Student: The target is a helix-turn-helix domain-containing protein from Actinoplanes, and the binder is a 65-residue minibinder.
Target sequence: MRGGLDTISAHEMGALMPRSRDELLAALAADEWLRAGDVATVLDVSRSTASRLFDSGELAYRYRPGGKQRTADPADVRRLLEASERTHRGEAPQD
Starting binder: PPSPEEEALLAQLKTPEDREIVAFFLEIYLRQAAGRDPADARYNFLEFFVPNIEPFRRVYRRLAA

Predicted structure:
Amino acid sequence: MRGGLDTISAHEMGALMPRSRDELLAALAADEWLRAGDVATVLDVSRSTASRLFDSGELAYRYRPGGKQRTADPADVRRLLEASERTHRGEAPQD
Amino acid sequence: PPSPEEEALLAQLKTPEDREIVAFFLEIYLRQAAGRDPADARYNFLEFFVPNIEPFRRVYRRLAA
Repeated sequence: MRGGLDTISAHEMGALMPRSRDELLAALAADEWLRAGDVATVLDVSRSTASRLFDSGELAYRYRPGGKQRTADPADVRRLLEASERTHRGEAPQD
Repeated sequence: PPSPEEEALLAQLKTPEDREIVAFFLEIYLRQAAGRDPADARYNFLEFFVPNIEPFRRVYRRLAA
């Protein structure tokens, strides 16, 4: 066996890995509800911080269909992201 | 040592093969996640891996053939 990586295409490998921050930002812009690990990646916070955001209610959430994983309301994630970046001001209303 | 949340995810891996599969792909992910805390990167991968294990099994078994 040649080590495995040469037999996995880049597209196939990408589907087997958690999404990058850039991919997650695009998903968030499309109003996708993100799981805790993805929230941590987008907000650049620890796993425990992301969990506390769900537990405290700062992130509204719903469960994935048939699952036990919480997913965050994209509006709440966007609000926290803008606050954490400190560079967002006067942003246009998001209908 | 793994956190309680990580242990709960690992407990969902029912077979030695699944544990081998996670070890294989986690190593690849950690190399690509340079600049992140390794414990956080590991948890992020496990949270993704466990509910989506079937594609990983398919690829892993192909490589092992």
Every binding effect we discuss, like every structure, is a computed prediction and not a measurement. The first mutation is Arg36→Pro, in the loop between helices 2 and 3 of the binder. The model can't settle on how the starting design docks, so I can't say what Arg36 touches. Is this variant predicted to be a poorer binder of the target than the current lead, which for now is the starting design?

Tutor: Yes, a poorer binder by prediction, so the starting design stays the lead. Pro36 has no dependable placement against the target either, so contacts can't explain the result. Proline does remove a charged, flexible side chain and stiffen the loop, which may be part of it.

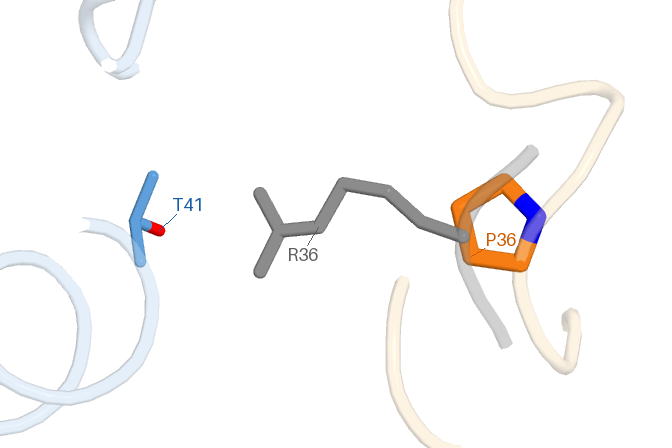
Arg36→Pro close-up, with the old side chain in gray, the new one in orange and the target's Thr41 in blue. Dashes in these pictures mark polar contacts in a single prediction; the text follows the consensus of the predictions, so the two can differ.

Student: Next is Asn44→Leu, on helix 3 of the starting design. Again there is no reliable docking to tell me what Asn44 does. True or false: this mutation would boost the binder's predicted affinity for the target?

Tutor: True, predicted affinity goes up, and by a large margin. The variant becomes the current lead. Leu44 now rests against the target's Pro18 and Gly37. The likely reason is that a greasy side chain suits this nonpolar spot better than a polar asparagine.

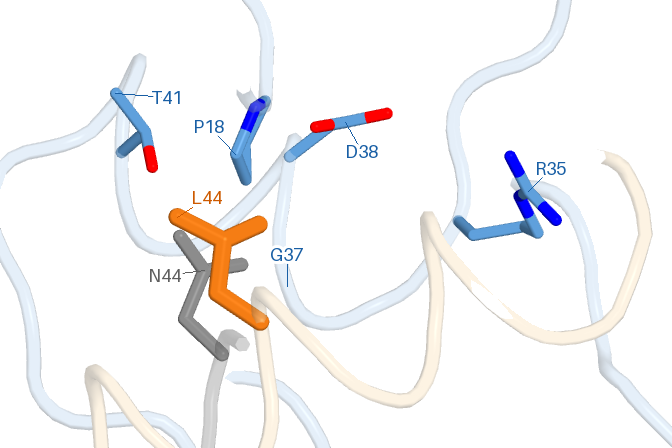
Asn44→Leu close-up, with the target's Pro18, Arg35, Gly37, Asp38 and Thr41.

Student: On that lead, Leu63 on helix 4 sits against the target's Met1 and Ile8. I wonder if you could help me understand the effect of Leu63→Val on how well the binder is predicted to recognise the target.

Tutor: Predicted recognition looks essentially the same, so the lead is unchanged. Val63 keeps its contact with Ile8 but no longer reaches Met1. Valine is shorter yet still hydrophobic, which probably explains why so little changes.

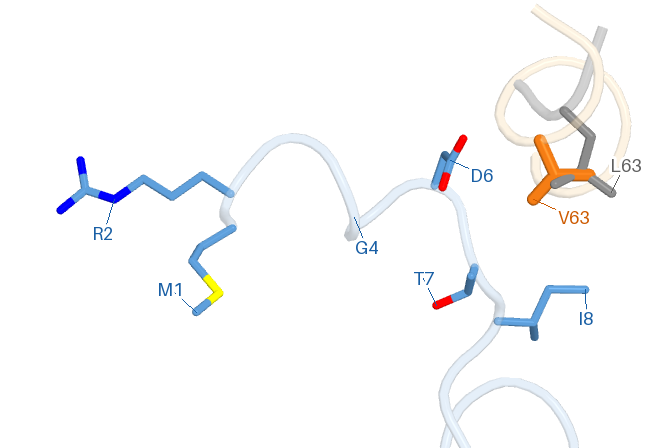
Leu63→Val close-up, with the target's Met1, Arg2, Gly4, Asp6, Thr7 and Ile8.

Student: Now Phe48→Tyr, on helix 3. In the current lead, Phe48 lies against the target's Leu16, Met17 and Pro18. Is the variant predicted to strengthen or weaken binding to the target?

Tutor: Predicted to weaken it, and severely. The lead stays. Tyr48 keeps all three neighbours, and its side chain even gains a hydrogen bond to the backbone of Leu16. Elsewhere, the binder's Asp40 loses a hydrogen bond to the backbone of the target's Arg47, and Val59 loses contact with the target's Glu12. Those losses may contribute, but the contacts don't really account for so large a drop.

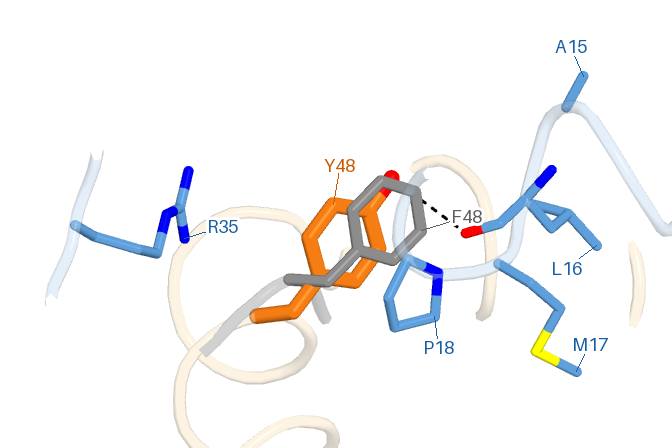
Phe48→Tyr close-up, with the target's Ala15, Leu16, Met17, Pro18 and Arg35.

Student: Pro55→Arg comes next, on helix 4. Pro55 makes only slight contact with the target's Leu16. Is this variant worth synthesizing if my goal is tighter predicted binding?

Tutor: Yes, likely worth it: the prediction is better, and this variant is the new current lead. The Arg55 side chain hydrogen-bonds to the backbone of the target's Ala15 and lies against Leu16, though Val59 again loses Glu12. The likely gain is reach, since a long polar side chain can do what a short proline ring cannot.

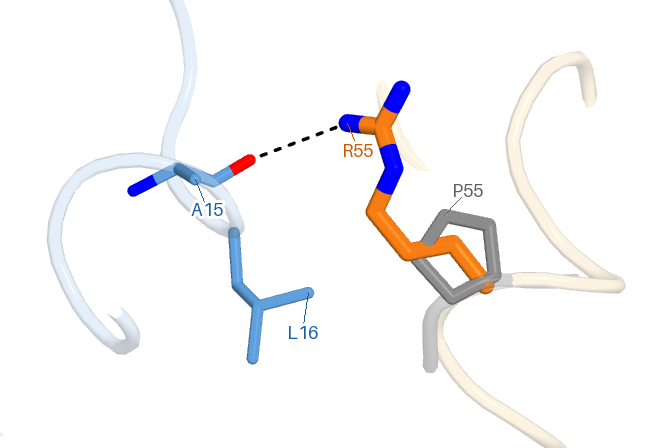
Pro55→Arg close-up, with the target's Ala15 and Leu16.

Student: Back to position 48, where Phe48 still covers the target's Leu16, Met17 and Pro18. The mutation is Phe48→Glu. Is this variant predicted to be a poorer binder of the target than the current lead?

Tutor: Yes, a poorer binder by prediction, and the lead is kept. Glu48 forms a salt bridge with the target's Arg35 and still meets Pro18, but it gives up Leu16 and Met17. The binder's Tyr43 also loses its contacts with the target's Gly37 and Gln69. Probably one new charge pair doesn't repay the loss of an aromatic ring from a hydrophobic patch.

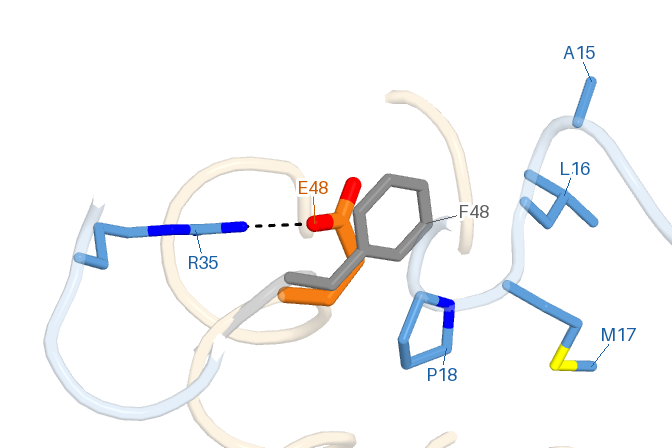
Phe48→Glu close-up, with the target's Ala15, Leu16, Met17, Pro18 and Arg35.

Student: Three mutations arrive together here: Phe25→Leu and Tyr29→His on helix 2, and Phe48→Tyr on helix 3. Phe25 touches the target's Leu16, Tyr29 touches Met17 and Pro18, and Phe48 touches all three. True or false: the set would boost the binder's predicted affinity?

Tutor: False; predicted affinity goes down, far down, and the lead stands. The model no longer finds a docking it trusts, so there are no new contacts to read. Two aromatic side chains are replaced by smaller ones, which may loosen the grip on this patch. Phe48→Tyr also did badly alone on an earlier lead, but the blame can't be divided here.

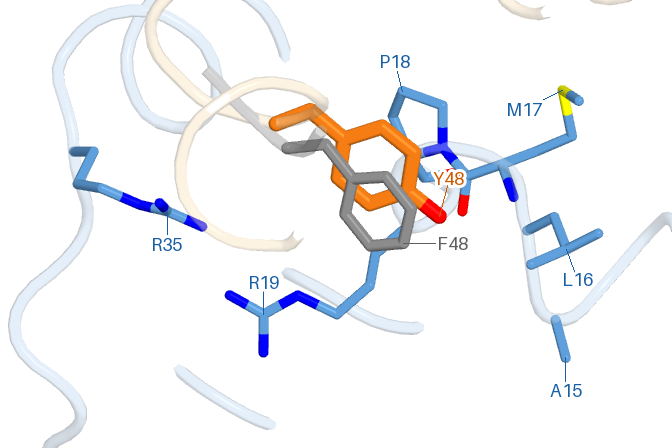
Phe48→Tyr, one of the three mutations, laid onto the earlier design's pose, with the target's Ala15, Leu16, Met17, Pro18, Arg19 and Arg35.

Student: The next pair is Gln32→Met on helix 2 and Phe48→His on helix 3. Gln32 only grazes the target's Met17, while Phe48 covers Leu16, Met17 and Pro18. I wonder if you could help me understand their effect on how well the binder is predicted to recognise the target.

Tutor: Predicted recognition improves, and the double variant becomes the current lead. Met32 now sits firmly against Met17. His48 keeps Phe48's three neighbours, and its side chain hydrogen-bonds to the backbone of Leu16. The binder's Phe25 and Ile28 also gain contact with Met17. More hydrophobic cover from Met32 is a plausible reason, but the pair alone doesn't show which mutation matters.

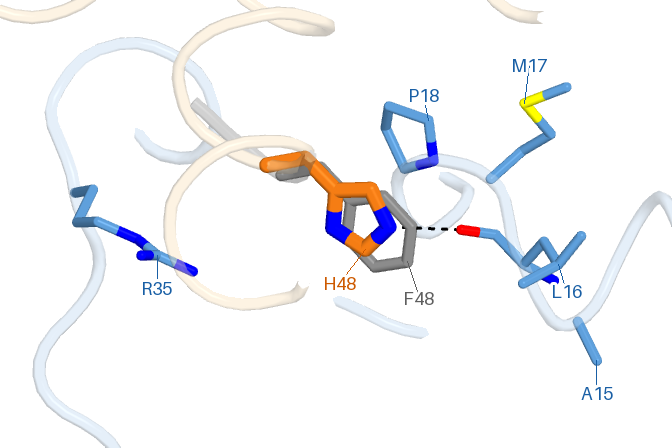
Phe48→His close-up, with the target's Ala15, Leu16, Met17, Pro18 and Arg35.

Student: Now Glu47→Gln, on helix 3. Glu47 lies along the target's Arg35, its side chain hydrogen-bonds to the backbone of Ala36 and Gly37, and it sits uncomfortably near the like-charged Asp38. Is the variant predicted to strengthen or weaken binding?

Tutor: Predicted to weaken it, by a lot, so the lead is unchanged. Gln47 keeps Arg35 and the bond to Gly37's backbone and adds contact with the target's Gln69, but the bond to Ala36 is gone. The binder's Leu9 also loses Gln69. Losing the negative charge beside Arg35 is one likely cost, evidently not repaid by relief from Asp38.

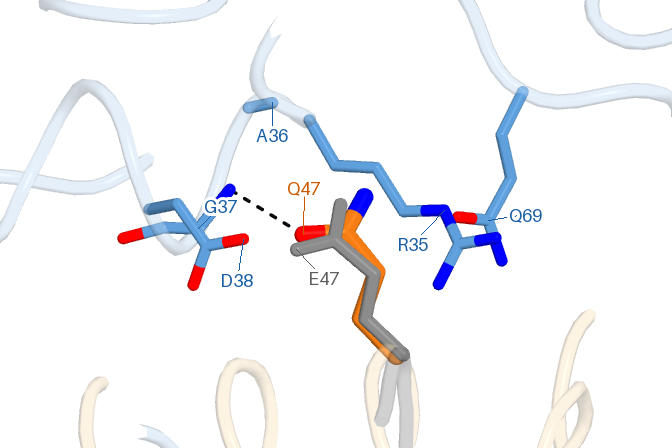
Glu47→Gln close-up, with the target's Arg35, Ala36, Gly37, Asp38 and Gln69.

Student: Another triple: Leu9→Phe on helix 1, Ile28→Leu on helix 2 and Arg62→Lys on helix 4. Leu9 rests on the target's Gln69, Ile28 on Met13 and Met17, and Arg62 forms a salt bridge with Glu12. Is it worth synthesizing if my goal is tighter predicted binding?

Tutor: No, it is predicted to bind much worse, and the lead stays put. Phe9 has only a faint touch on Gln69, Leu28 keeps Met13 but not Met17, and Lys62 loses the salt bridge, just brushing Thr7. Each site gives something up, so the likely cause is accumulated loss, with no single culprit identified.

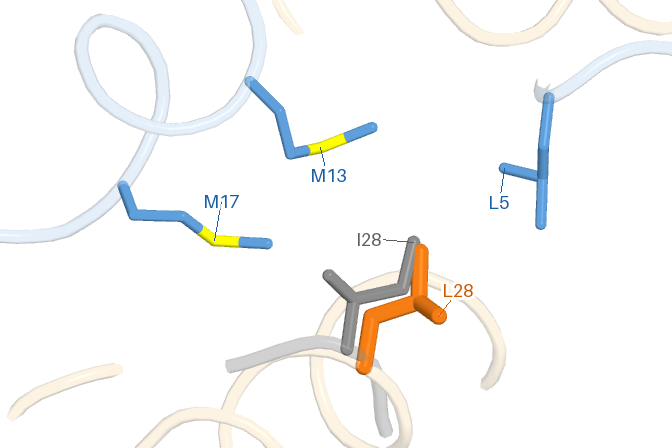
Ile28→Leu, one of the three mutations, with the target's Leu5, Met13 and Met17.

Student: What about His48→Phe, which restores the earlier residue while keeping Met32? In the current lead, His48 touches the target's Leu16, Met17 and Pro18, and its side chain hydrogen-bonds to Leu16's backbone. Is this variant predicted to be a poorer binder than the current lead?

Tutor: Yes, a poorer binder by prediction, so His48 remains in the lead. Phe48 holds the same three neighbours but lacks the hydrogen bond, and the binder's Phe25 and Ile28 lose Met17. This isolates the preference for histidine over phenylalanine in this setting. The hydrogen bond can't be the whole story, because Tyr48 made one too and fared badly; histidine's smaller ring may also help.

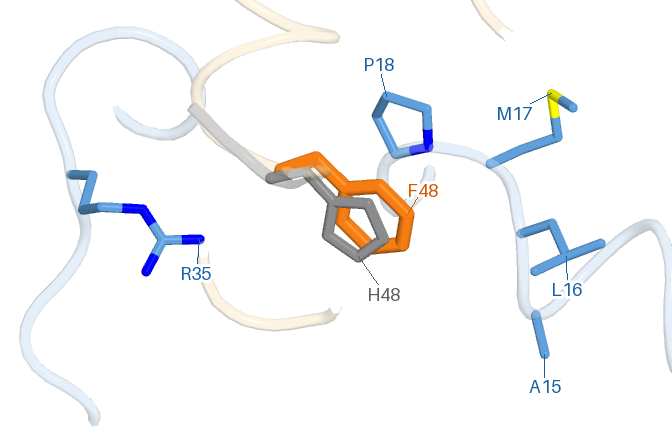
His48→Phe close-up, with the target's Ala15, Leu16, Met17, Pro18 and Arg35.

Student: Next are Ser3→Met, in the loop before helix 1, and Phe56→Tyr, on helix 4. Ser3 is only marginally in touch with the target's Arg47, and Phe56 rests on Leu16. True or false: together they would boost the binder's predicted affinity?

Tutor: False; predicted affinity goes down, and the lead is retained. Met3 does settle against Arg47, and Tyr56 stays on Leu16 while its side chain adds a hydrogen bond to that residue's backbone. The one listed loss is the binder's Leu63 letting go of the target's Gly4. These contacts don't explain the drop, and the two mutations can't be separated.

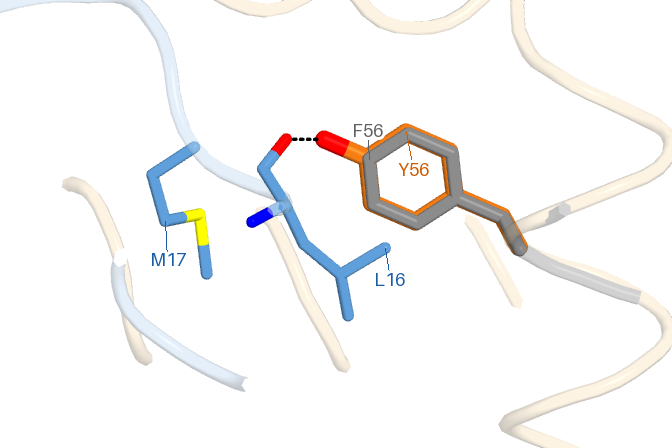
Phe56→Tyr, one of the two mutations, with the target's Leu16 and Met17.

Student: Here Ser3→Met returns with Tyr43→Phe and Glu47→Gln, both on helix 3. Ser3 barely meets the target's Arg47, and Tyr43 lies against that same arginine. Glu47 contacts Arg35, bonds to the backbone of Ala36 and Gly37, and sits near Asp38. I wonder if you could help me understand the effect on predicted recognition.

Tutor: Predicted recognition improves, and this triple variant is the new current lead. Met3 reaches Arg47 and Ser51, and Phe43 spreads over Ala36, Gly37 and Arg47. Gln47 keeps Gly37 and adds a hydrogen bond to Gln69. The binder's Glu6 takes over from Glu5 as the salt-bridge partner of Arg47. Extra hydrophobic contact probably helps, but the credit belongs to the set: Glu47→Gln alone did poorly on the previous lead.

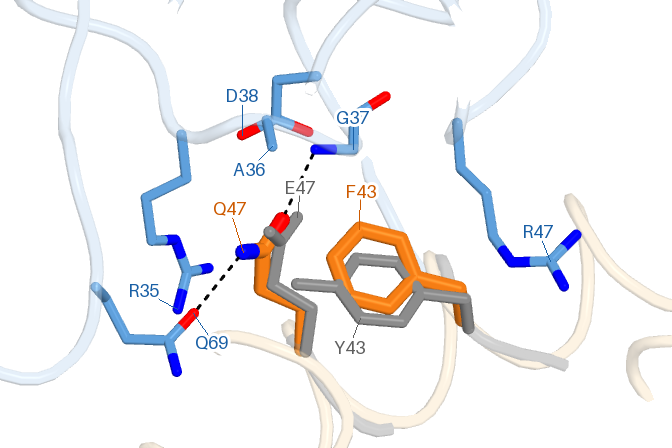
Tyr43→Phe and Glu47→Gln, two of the three mutations, with the target's Arg35, Ala36, Gly37, Asp38, Arg47 and Gln69.

Student: Now Phe43→Tyr on helix 3 with Ala64→Arg near the end of helix 4. Phe43 covers the target's Ala36, Gly37 and Arg47, and Ala64 hardly meets Met1. Is the variant predicted to strengthen or weaken binding?

Tutor: Predicted to weaken it, and heavily; the lead holds. Tyr43 keeps only Arg47, and Arg64 finds no lasting partner on the target. The binder's Met3 loses Ser51, and Glu5 loses Gln69. Tyrosine's added polarity may suit the Ala36 and Gly37 surface less well, though Ala64→Arg could share the blame.

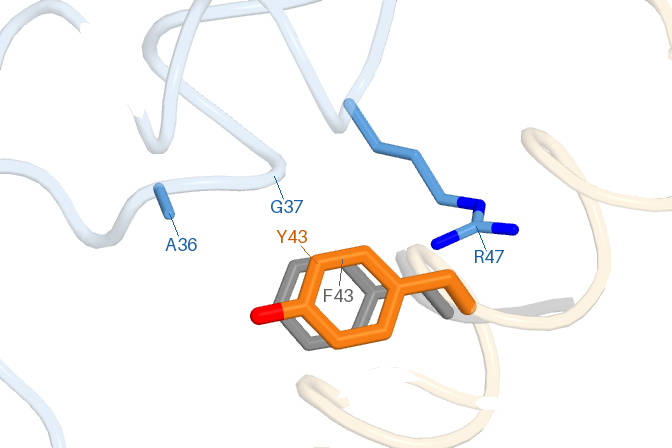
Phe43→Tyr, one of the two mutations, with the target's Ala36, Gly37 and Arg47.

Student: Glu6→Met is a single change on helix 1. In the current lead, Glu6 forms a salt bridge with the target's Arg47. Is this variant worth synthesizing if my goal is tighter predicted binding?

Tutor: No, it is predicted to bind far worse, and Glu6 stays in the lead. Met6 has no lasting contact with the target, and again Met3 loses Ser51 and Glu5 loses Gln69. The simplest reading is charge: methionine can't pair with a positively charged arginine.

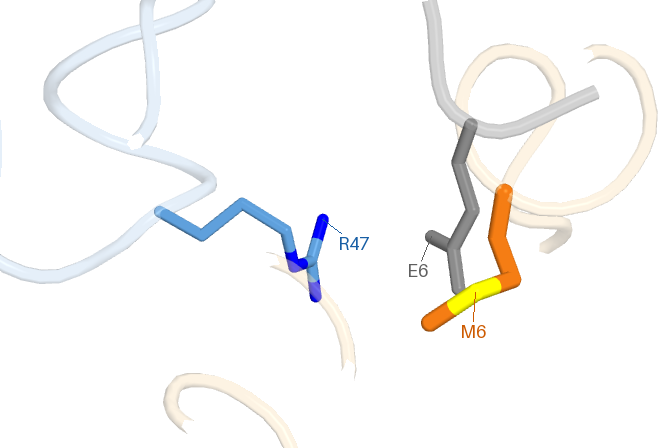
Glu6→Met close-up, with the target's Arg47.

Student: Three more together: Ile28→Val on helix 2, Phe43→Trp on helix 3 and Ala65→Val at the tail. Ile28 touches the target's Met13 and Met17, Phe43 touches Ala36, Gly37 and Arg47, and Ala65 touches nothing steadily. Is this variant predicted to be a poorer binder than the current lead?

Tutor: Yes, a much poorer binder by prediction, and the lead doesn't change. Val28 keeps both methionines, Trp43 keeps its neighbours and adds Ala40, and Val65 still touches nothing steadily. Met3 and Glu5 lose the same contacts as in the previous variant. Tryptophan's bulk may disturb the fit, but that is a guess, as the mutations aren't separated.

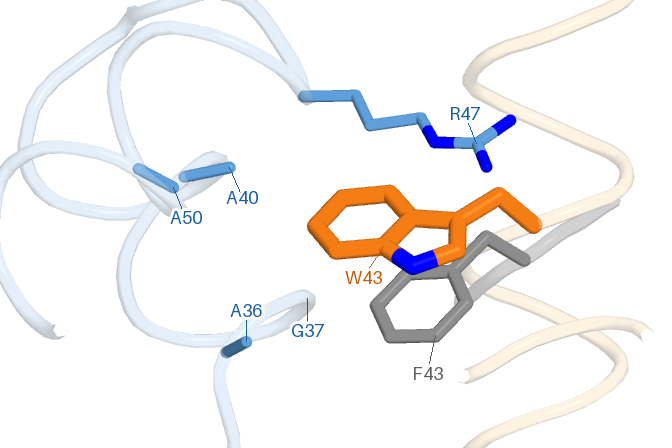
Phe43→Trp, one of the three mutations, with the target's Ala36, Gly37, Ala40, Arg47 and Ala50.

Student: Glu5→Met is next, beside Glu6 on helix 1. Glu5 forms a salt bridge with the target's Arg70, and its side chain also bonds to that residue's backbone. Its own backbone hydrogen-bonds to Gln69, which it also touches. True or false: this mutation would boost predicted affinity?

Tutor: False; predicted affinity goes down sharply, and the lead keeps Glu5. Met5 has no steady contact, and the whole predicted pose shifts. Met3 comes away from Arg47 and Ser51, and Glu6 loses its salt bridge with Arg47. Losing the negative charge that pairs with Arg70 is the likely trigger.

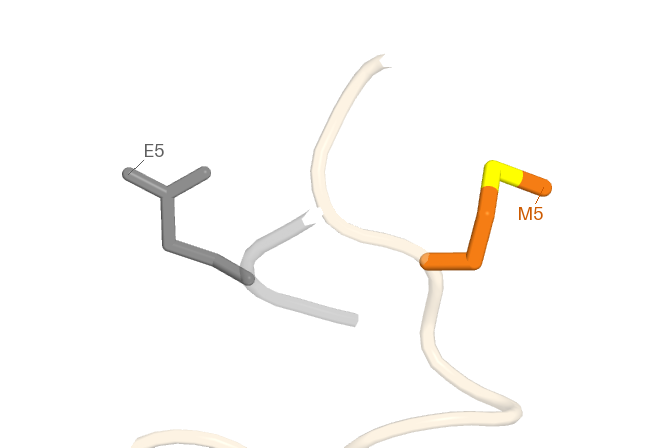
Glu5→Met, with the old binder laid onto the new pose; no target residue is close enough to be drawn.

Student: Then Arg36→Ala in the loop and Asp40→Asn on helix 3. Arg36 touches and hydrogen-bonds with the target's Thr41. Asp40 contacts Ser46, forms a salt bridge with Arg47 and bonds to its backbone. I wonder if you could help me understand the effect on predicted recognition.

Tutor: Predicted recognition suffers, so the lead is kept. Ala36 has no steady contact. Asn40 still touches Ser46 and bonds to the backbone of Val45 and Arg47, but the salt bridge is gone. Lost polar and charged partners are the likely reason, with the two sites' shares unknown.

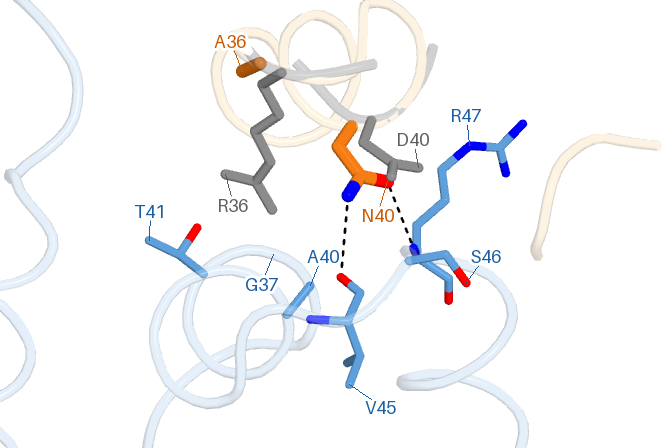
Arg36→Ala and Asp40→Asn close-up, with the target's Gly37, Ala40, Thr41, Val45, Ser46 and Arg47.

Student: Which design is predicted to be the best overall, then?

Tutor: The variant with Met3, Phe43 and Gln47, which also carries Leu44, Arg55, Met32 and His48 from earlier leads. It is predicted to bind far better than the starting design, and the model is now confident of its docking.
Final binder: PPMPEEEALLAQLKTPEDREIVAFFLEIYLRMAAGRDPADARFLFLQHFVPNIERFRRVYRRLAA

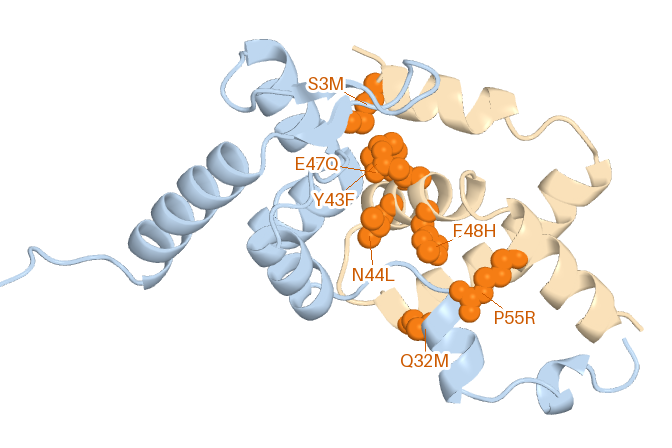
The whole final complex, target in pale blue and binder in pale orange, with the side chains that differ from the start shown as orange spheres.

Student: What does this target want from a binder?

Tutor: The predictions favor a hydrophobic face with charges placed at its edges. Against the target's Met13, Leu16, Met17 and Pro18, they favor Phe25, Ile28, Tyr29 and Met32 on helix 2, though those positions were only changed in groups. Leu44 has the clearest support, lying on Pro18 and Gly37. At 48, histidine is favored over phenylalanine, while tyrosine and glutamate each lost to phenylalanine on earlier leads.

Acidic side chains belong opposite the target's arginines: Glu5 for Arg70 and Glu6 for Arg47, since methionine at either site is predicted to be costly. Asp40 probably helps with Arg47 too, but it was only tested alongside Arg36. Arg55 is favored for reaching Ala15's backbone, and Arg62 plausibly matters for its salt bridge with Glu12.

Some positions need more caution. Phe43 looks better than tyrosine or tryptophan, but never in isolation. Met3 appears in one better set and one worse pair, and Gln47 is favored only in company. Position 63 tolerates leucine or valine. What to avoid is removing a charge that has a partner, putting a charge in place of an aromatic on the hydrophobic patch, or assuming that one more hydrogen bond means stronger predicted binding.